The target is the PDZRN4 protein of Symbiodinium, possibly a single domain of it: MWPSYACKAKPVRYVVKWDSSSGSGLDGDYVEAGTWNGKPKFKQRNGPGVIFYEGFLRKLPDGEGTPGWKLGIEERESNHQWQAVKHGSAKDAVPPEGKYWMYGRQHPWILKRKVPA

The starting binder is an antibody Fv: VH: EVQLQESGPSLVKPSQTLSLTCSVTGDSITSDDWSWIRKFPGNKLEYMGYISKKGDTYYHPSLKSRISITRDTSKNQYYLQLNSVTTEDTATYYCARGKLFYWGQGTSVTVSS VL: DIVLTQSPATLSVTPGDSVSLSCRASQSVNAYLHWYQQKSHESPRLLIKYISIQSSGIPSRFSGSGSGTDFTLSINSVETEDFGMYFCQQGKSLPYTFGGGTKLEIK

Backbone model:
């Protein structure tokens, strides 16, 4: 068992901002959080947010997801509720930068990749 | 879909123990944390505490000397006991799942002589 | 404890109006700010979780925004079914706390 005092904060890999004059619950810093569907996963440092890859269509009441990179929330260890998608991202190995969209929203989330110093 | 239903007495005398049951259907109580919240006359809501998926408890500091939250996993129920009640404990009591995204319908409890 | 202050205490409107309800926290609650609707003799109903995420089945006219300590619930084109109490709740620090509520009523 590793002592907690030896654990250092993971470097920020992505910064997320709702493209609006106000803020959202998914805004902020995202750090590496293992893998999901064979691709890297990132979790919001101080919130419920997750950046993950979804390769399947799902039969859920909220509709079908297209394959690609998603911004959403982690509800349980084995379940993610996506909120926004990067269009055309199915072949990207990591979350691409830029605009992530949700149906019916006027404003996307902007993801920017950050390389630690 | 998860459903929660409170049950217990609607009238309790001062100095007695208030005992309430929350019956949960649609999911196992070992899969999440489970809370008690109360709403006083005048619309003030107070978080009382929880029992975790592993059985550990948290209690609001102001209630810590009087409150107990327990569960019976075989019945998929969890319980509130509040000792030494006064008229100030008159409220509607709610059970709620985890992050408080699912609530029971509530049960009204009056503490009166 | 983190204190949540809601304003106004009462908001009187005509159906079709658009309104904003305010919730201010005494210290940062990060993303852990949720909004509930409660009608007479009903339990609280989750509207918005984590500042801005609509709960399942909630009409699109409800939206949330904000950051840190300042939060807004917006209702675009109020309908008659929307009248009732609205509460904000913080889930960052135990004990979780609630605002005092805003009553939305018909003018």
């Amino acid at each position: 068992m590793w002592p907690s005092y030896a654990c250092k904060a993971k470097p920020v890999r992505y910064v997320v901002k709702w493209d609006s004059s106000s803020g959202s619950g998914l805004d902020g810093d995202y750090v590496e959080a293992g893998t999901w569907n064979g691709k890297p996963k990132f979790k919001q440092r101080n919130g419920p947010g997750v950046i993950f890859y979804e390769g399947f269509l799902r039969k859920l009441p909220d509709g079908e997801g297209t394959p690609g990179w998603k911004l959403g929330i982690e509800e349980r260890e084995s379940n993610h509720q996506w909120q926004a998608v990067k269009h055309g991202s199915a072949k990207d190995a990591v979350p691409p930068e830029g605009k992530y969209w949700m149906y019916g929203r006027q404003h996307p989330w902007i993801l920017k990749r950050k390389v630690p110093a | 879909e998860v459903q929660l239903q409170e049950s217990g007495p609607s009238l309790v005398k001062p100095s007695q123990t208030l005992s309430l049951t929350c019956s949960v259907t649609g999911d196992s109580i070992t899969s999440d944390d489970w809370s008690w919240i109360r709403k006083f006359p005048g619309n003030k809501l107070e978080y009382m505490g929880y029992i975790s998926k592993k059985g550990d408890t948290y209690y609001h500091p102001s209630l810590k000397s009087r409150i107990s939250i327990t569960r019976d996993t075989s019945k998929n129920q969890y319980y509130l006991q509040l000792n030494s009640v006064t008229t100030e404990d008159t409220a509607t009591y709610y059970c709620a799942r985890g992050k408080l995204f699912y609530w029971g319908q509530g049960t009204s409890v009056t503490v009166s002589s | 404890d983190i204190v949540l202050t809601q304003s106004p205490a009462t908001l009187s409107v005509t159906p079709g109006d658009s309104v904003s309800l305010s919730c201010r926290a005494s210290q940062s609650v990060n993303a852990y700010l949720h909004w509930y609707q409660q009608k007479s003799h009903e339990s609280p109903r989750l509207l918005i979780k984590y500042i801005s995420i609509q709960s399942s089945g909630i009409p699109s006219r409800f939206s949330g925004s904000g950051s840190g300590t300042d939060f807004t619930l917006s209702i675009n084109s109020v309908e008659t079914e929307d009248f009732g109490m609205y509460f904000c709740q913080q889930g960052k620090s135990l004990p979780y706390t609630f605002g005092g509520g805003t009553k939305l009523e018909i003018k």

Numbering is sequential along each chain; binder residues are marked VH or VL, and unmarked ones belong to the target. The site comprises the target's S22–L26 and N46–P48 loops and a patch around I73 and E75. VL makes nearly all the starting contacts: CDR-L1 lies against G25, N46 and G47, and CDR-L2 reaches S24, G25, P48 and I73. In the framework, VL K49 forms a salt bridge with E75, while VL S65 and VL G66 hydrogen-bond to S22.

Structures and outcomes alike are computed, so a prediction, not an assay, decides each verdict. Every step modifies the template, the best design so far.

Benchmarked against the starting template, the VL A31S/Y50I variant ranks far lower for predicted binding. VL A31 rests on G25, while VL Y50 packs against P48 and I73 and shares a backbone hydrogen bond with G25. The variant has no reliable pose. Branched isoleucine may be a poor replacement for a flat ring, although the serine could also be responsible.

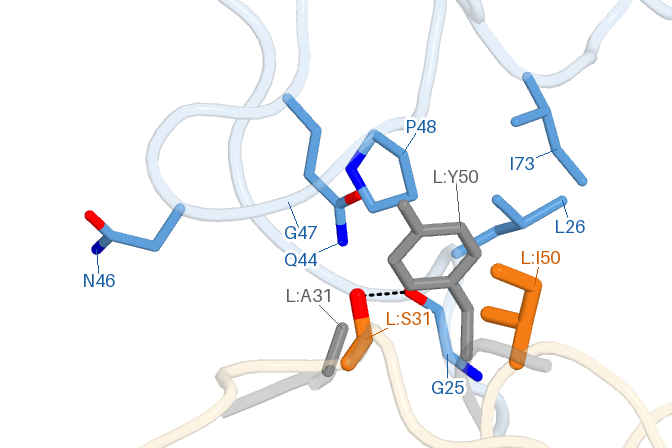
VL A31S/Y50I near G25, P48 and I73, with old side chains gray, new ones orange and target residues blue. Dashes in these pictures mark polar contacts in a single prediction; the description keeps to bonds found in a majority of the models.

Introducing VL N30Y/S52D raises predicted affinity. VL Y30 lies against N46, as the asparagine did, but offers a broader surface. VL D52 keeps the serine's contacts with S24 and G25, adding a hydrogen bond to S24 and a salt bridge with R105. Either could explain the gain, which comes despite losing the framework bonds to S22 and the packing of VL K49 on I73. This variant becomes the template.

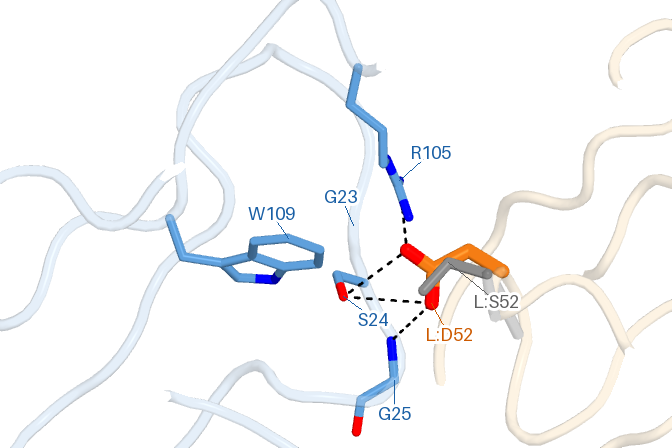
VL S52D beside S24, G25 and R105.

Once VL Y30L/I51T is introduced, the modelled interaction weakens sharply. In the template, VL Y30 covers N46 and VL I51 covers G25. Both replacements are smaller and threonine is more polar, so lost packing may explain why no dependable complex emerges.

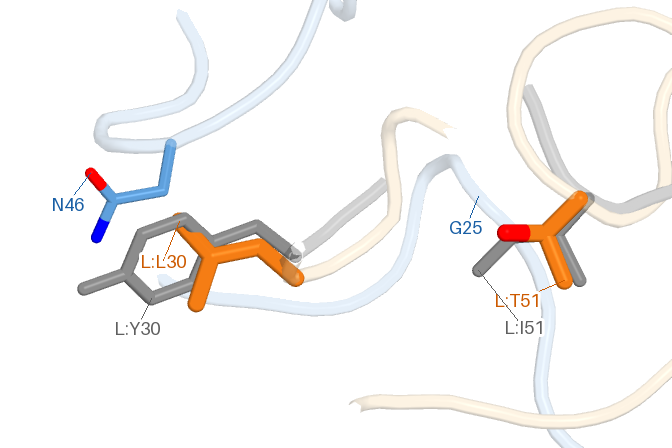
VL Y30L/I51T laid onto the template's pose, near G25 and N46.

VH F101Y with VL Y50F is predicted to make the binder more potent. VH F101, in CDR-H3, has no steady contact, whereas tyrosine packs against E75 and hydrogen-bonds to it, as suits a hydroxyl facing a carboxylate. The ring of VL F50 stays on P48 and exchanges I73 for E75, and VL G66 regains a backbone bond to G23. The new bond to E75 is a plausible cause, though not an isolated one. Both substitutions are carried forward.

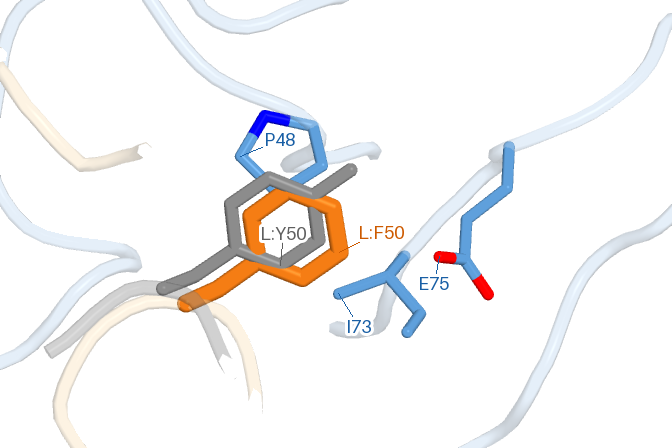
VL Y50F with P48, I73 and E75.

Introduced into this template, VL A31V/D52Y produces a large loss in computed binding. VL A31 and VL D52 are compact residues lying against the S24–G25 stretch. Glycine lets a partner approach the backbone closely, so larger side chains may crowd it. The variant cannot be placed with confidence.

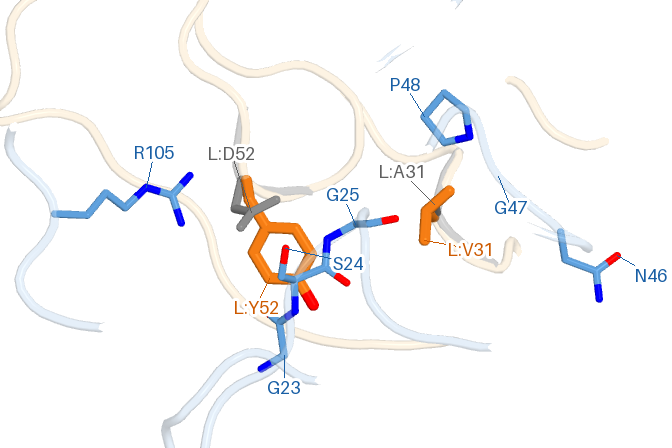
VL A31V/D52Y laid onto the template's pose, near S24, G25 and R105.

Modelled binding after VL Y32W/F50L moves steeply downward. VL Y32 packs against N46 and G47 and hydrogen-bonds to the G47 backbone, with VL F50 alongside on P48. Tryptophan lacks the hydroxyl, and leucine lacks the flat face that suits proline. Either change could account for the absence of a convincing pose.

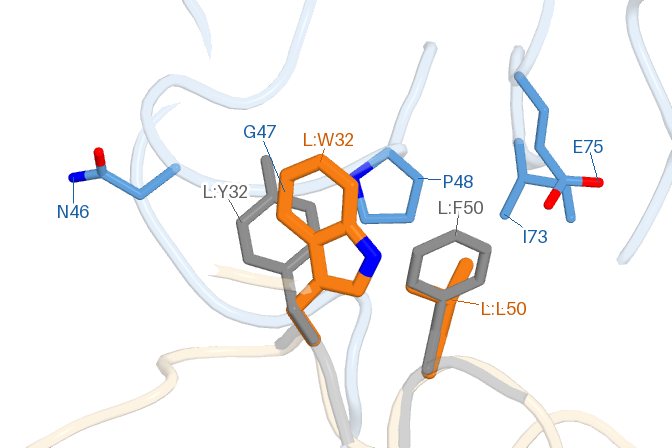
VL Y32W/F50L laid onto the template's pose, near N46, G47 and P48.

The variant combining VH R97G/Y101F with VL Y30I ranks far below the template for predicted binding. Removing VH R97 might relieve repulsion from nearby R76, but glycine can also loosen CDR-H3. The other substitutions remove the hydroxyl directed at E75 and the ring on N46. With the pose uncertain, these effects cannot be separated.

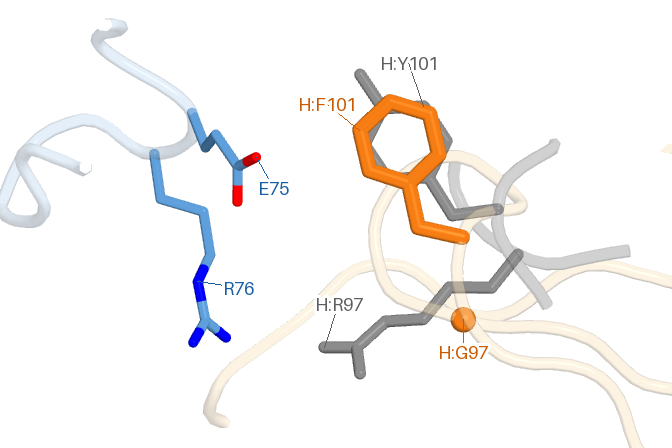
VH R97G/Y101F near E75 and R76.

Introducing VL F50L/D52S/I53L greatly lowers expected affinity. It alters three CDR-L2 contacts at once: the ring on P48, the charge facing R105, and the packing of VL I53 against L26 and Q83. No trustworthy pose remains. Serine occupied this position in the starting complex, so suspicion falls more on the leucines.

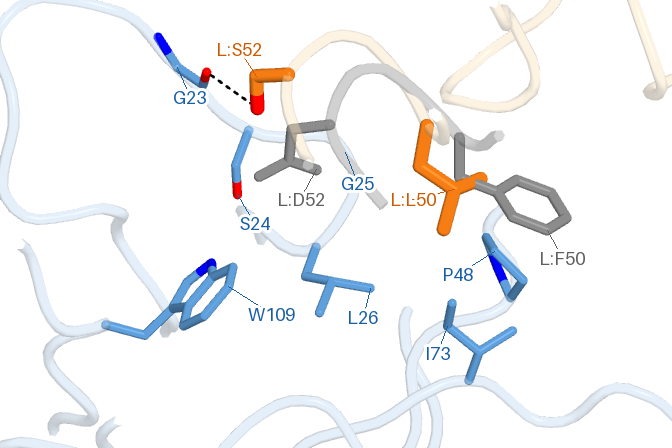
VL F50L/D52S near S24, G25 and P48.

With VH D32A and VL D52A in place, the predicted interaction weakens greatly. In the template, VH D32 of CDR-H1 pairs with R76 and VL D52 with R105. Alanine side chains offer neither charge nor hydrogen bonds, and losing both polar contacts together may be why the complex no longer settles.

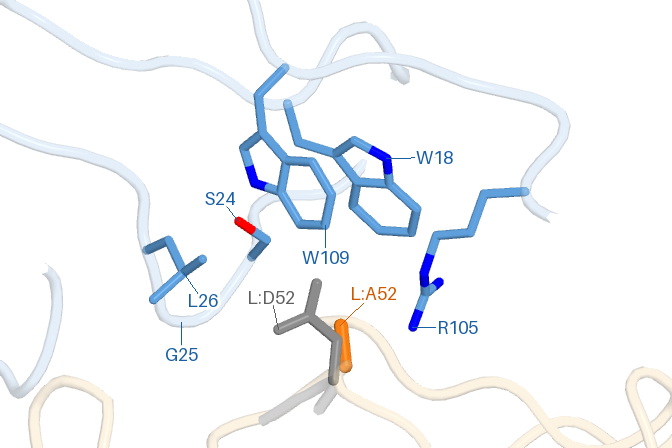
VL D52A beside S24, G25 and R105.

VH Y101Q with VL D52Q is expected to leave the binder much less potent. Glutamine can form hydrogen bonds, but it lacks the ring that VH Y101 lays against E75 and is longer than the aspartate beside S24 and G25. The pose is unreliable, suggesting that polarity without the matching shape is not enough.

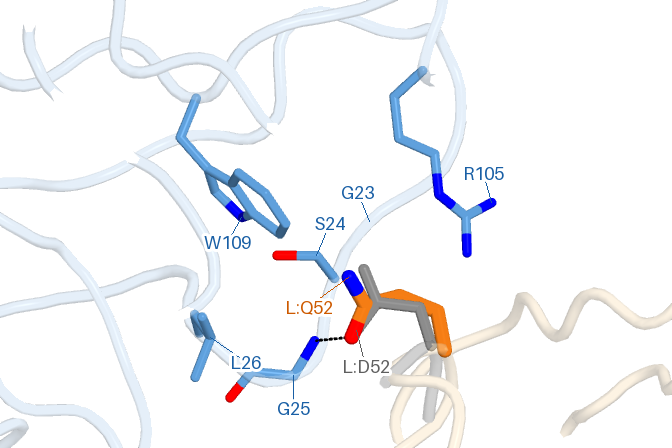
VL D52Q beside S24, G25 and R105.

VL I51S/D52Q produces a heavy loss in modelled binding. VL I51 packs on S24 and G25, and serine removes most of that surface, while glutamine again displaces the short hydrogen-bonding residue next door. No clear pose results. Because its partner differs but is never absent, the glutamine is implicated without being isolated.

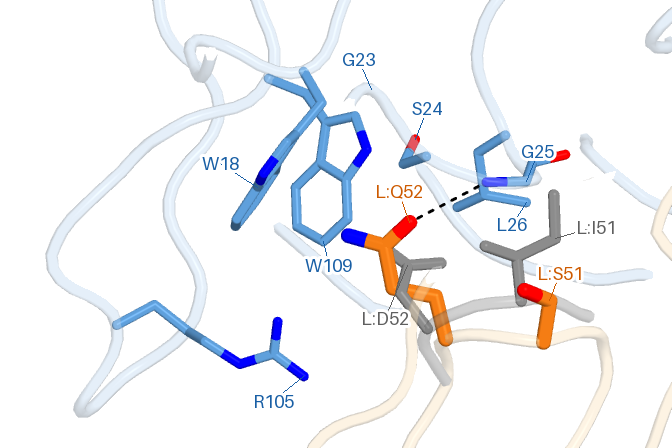
VL I51S/D52Q near S24, G25 and R105.

After VH D33N with VL D52S/S55A, computed binding moves upward. VL S52 gives up the bonds to R105 and the hydrogen bond to S24, but still packs on S24 and bonds to the G25 backbone. VL S65 and VL G66 recover their bonds to S22, while VL I53 leaves L26 and Q83. Neither VH 33 nor VL 55 touches the target steadily, before or after, so the contacts do not fully explain the gain. The R105 salt bridge appears dispensable here, and all three substitutions enter the template.

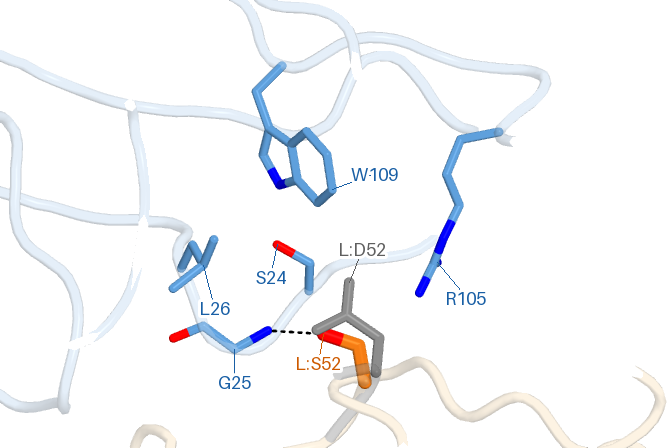
VL D52S beside S24, G25 and R105.

Against the new template, VH K99V with VL Y30K ranks far lower for predicted binding. VH K99 only grazes E75, though its charge complements that acid. Valine removes the charge, while a flexible lysine replaces the ring on N46. Either may contribute, and the variant has no credible pose to examine.

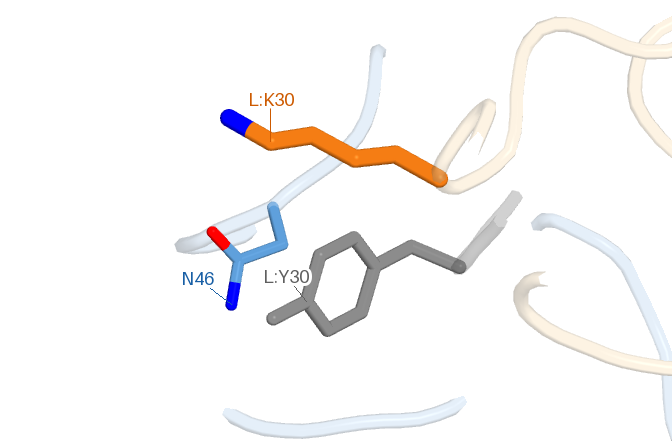
VL Y30K beside N46.

Introducing VH Y101A with VL Y30H lowers predicted affinity. VL H30 still packs against N46, but VH A101 loses both the hydrogen bond and the packing with E75. That loss is the likelier cause, although the smaller histidine ring may share in it.

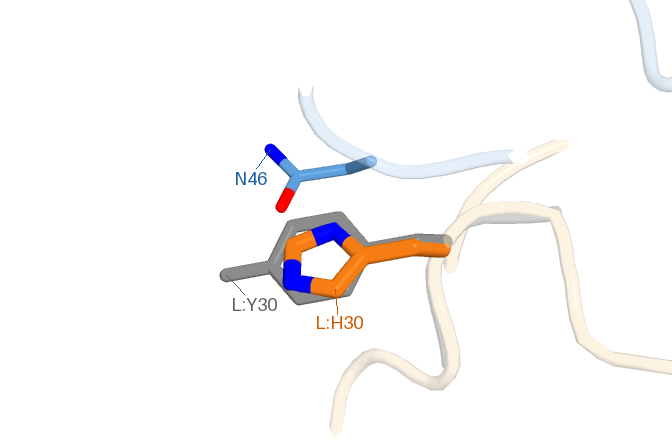
VL Y30H beside N46.

Once VH Y101W and VL S52L are introduced, the computed interaction becomes far weaker. Each substitution trades a hydroxyl for bulk, one facing E75 and the other the G25 backbone. Crowding or lost hydrogen bonds could explain why the binder finds no stable placement.

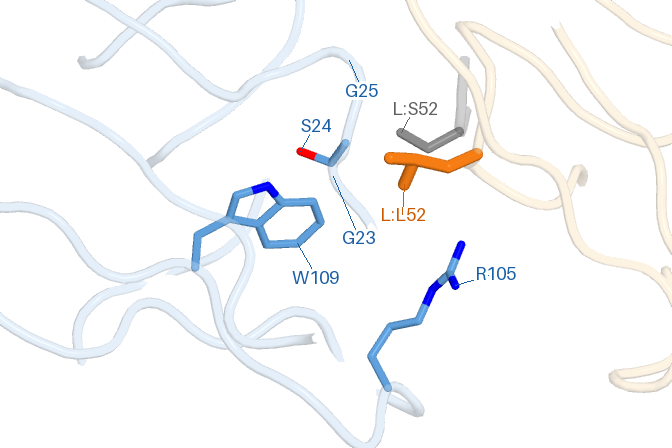
VL S52L beside S24 and G25.

VL Y32I/S52Y is predicted to render the binder far less potent. Isoleucine cannot reproduce the bond from VL Y32 to the G47 backbone. Tyrosine retains a hydroxyl at VL 52 but carries it much farther out than serine does, probably too far for G25. The pose is again uncertain.

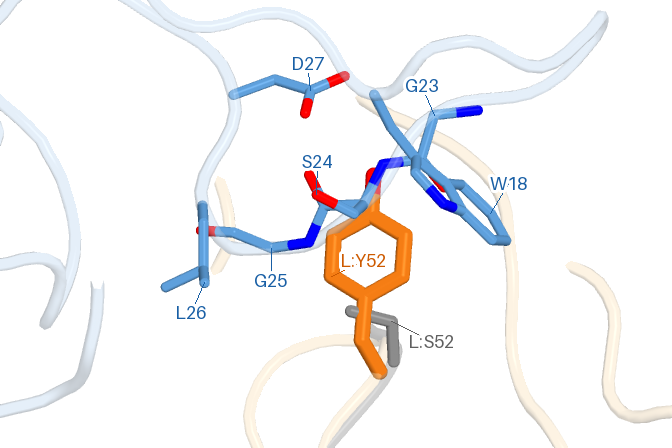
VL S52Y laid onto the template's pose, near S24 and G25.

Introduced into the template, VL Y30N/K49Y/F50W produces a large drop in expected binding. The substitutions remove the ring on N46, abolish the salt bridge from VL K49 to E75, and enlarge the ring on P48. No dependable pose is found. The starting complex accommodates the asparagine, so the other two are stronger suspects.

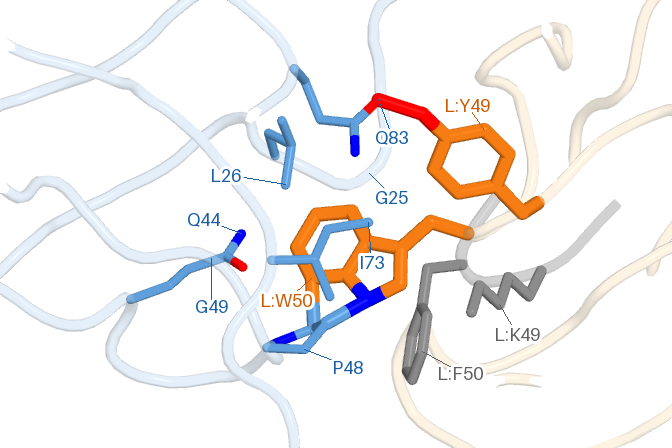
VL K49Y/F50W near P48, I73 and Q83.

Modelled binding after VL K49I/F50L moves far downward. Both original residues pack against E75, with VL K49 supplying a countercharge and VL F50 also covering P48. Two aliphatic side chains would leave the carboxylate poorly compensated, which may explain the lack of a reliable complex.

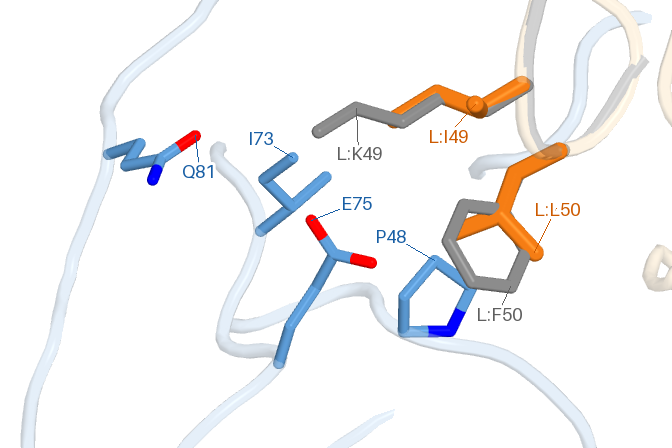
VL K49I/F50L laid onto the template's pose, near P48 and E75.

The best design carries VH D33N/F101Y and VL N30Y/Y50F/S55A, with VL 52 back at serine. It ranks far above the start for predicted binding, and its modelled interface is moderately confident.

Its sequence is: VH: EVQLQESGPSLVKPSQTLSLTCSVTGDSITSDNWSWIRKFPGNKLEYMGYISKKGDTYYHPSLKSRISITRDTSKNQYYLQLNSVTTEDTATYYCARGKLYYWGQGTSVTVSS VL: DIVLTQSPATLSVTPGDSVSLSCRASQSVYAYLHWYQQKSHESPRLLIKFISIQASGIPSRFSGSGSGTDFTLSINSVETEDFGMYFCQQGKSLPYTFGGGTKLEIK

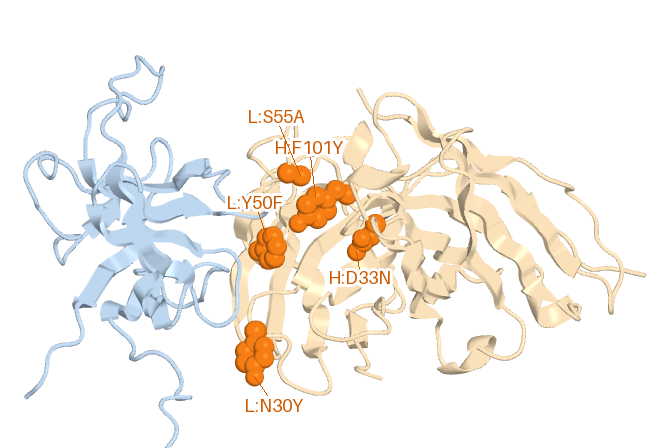
The final complex, with the target pale blue, the binder pale orange and side chains that differ from the start as orange spheres.

The predictions favor a binder that fits closely against two glycine-containing loops and supplies partners for E75, although no substitution was tested alone. At E75, they favor lysine at VL 49 for a salt bridge and tyrosine at VH 101 for packing and a hydrogen bond. Along N46–P48, they favor aromatic rings: tyrosine at VL 30, tyrosine at VL 32 for its bond to G47, and phenylalanine or tyrosine at VL 50.

Along S22–G25, the preferred arrangement is alanine at VL 31, isoleucine at VL 51 and a short hydrogen-bonding residue, serine or aspartate, at VL 52. VL S65 and VL G66 add bonds to this loop, and VL I53 packs on nearby I73. The changes to avoid are those that accompany predicted losses: long or bulky residues at VL 52, smaller polar ones at VL 51, aliphatic residues or tryptophan in place of the interface rings, and removal of the charge or hydroxyl facing E75.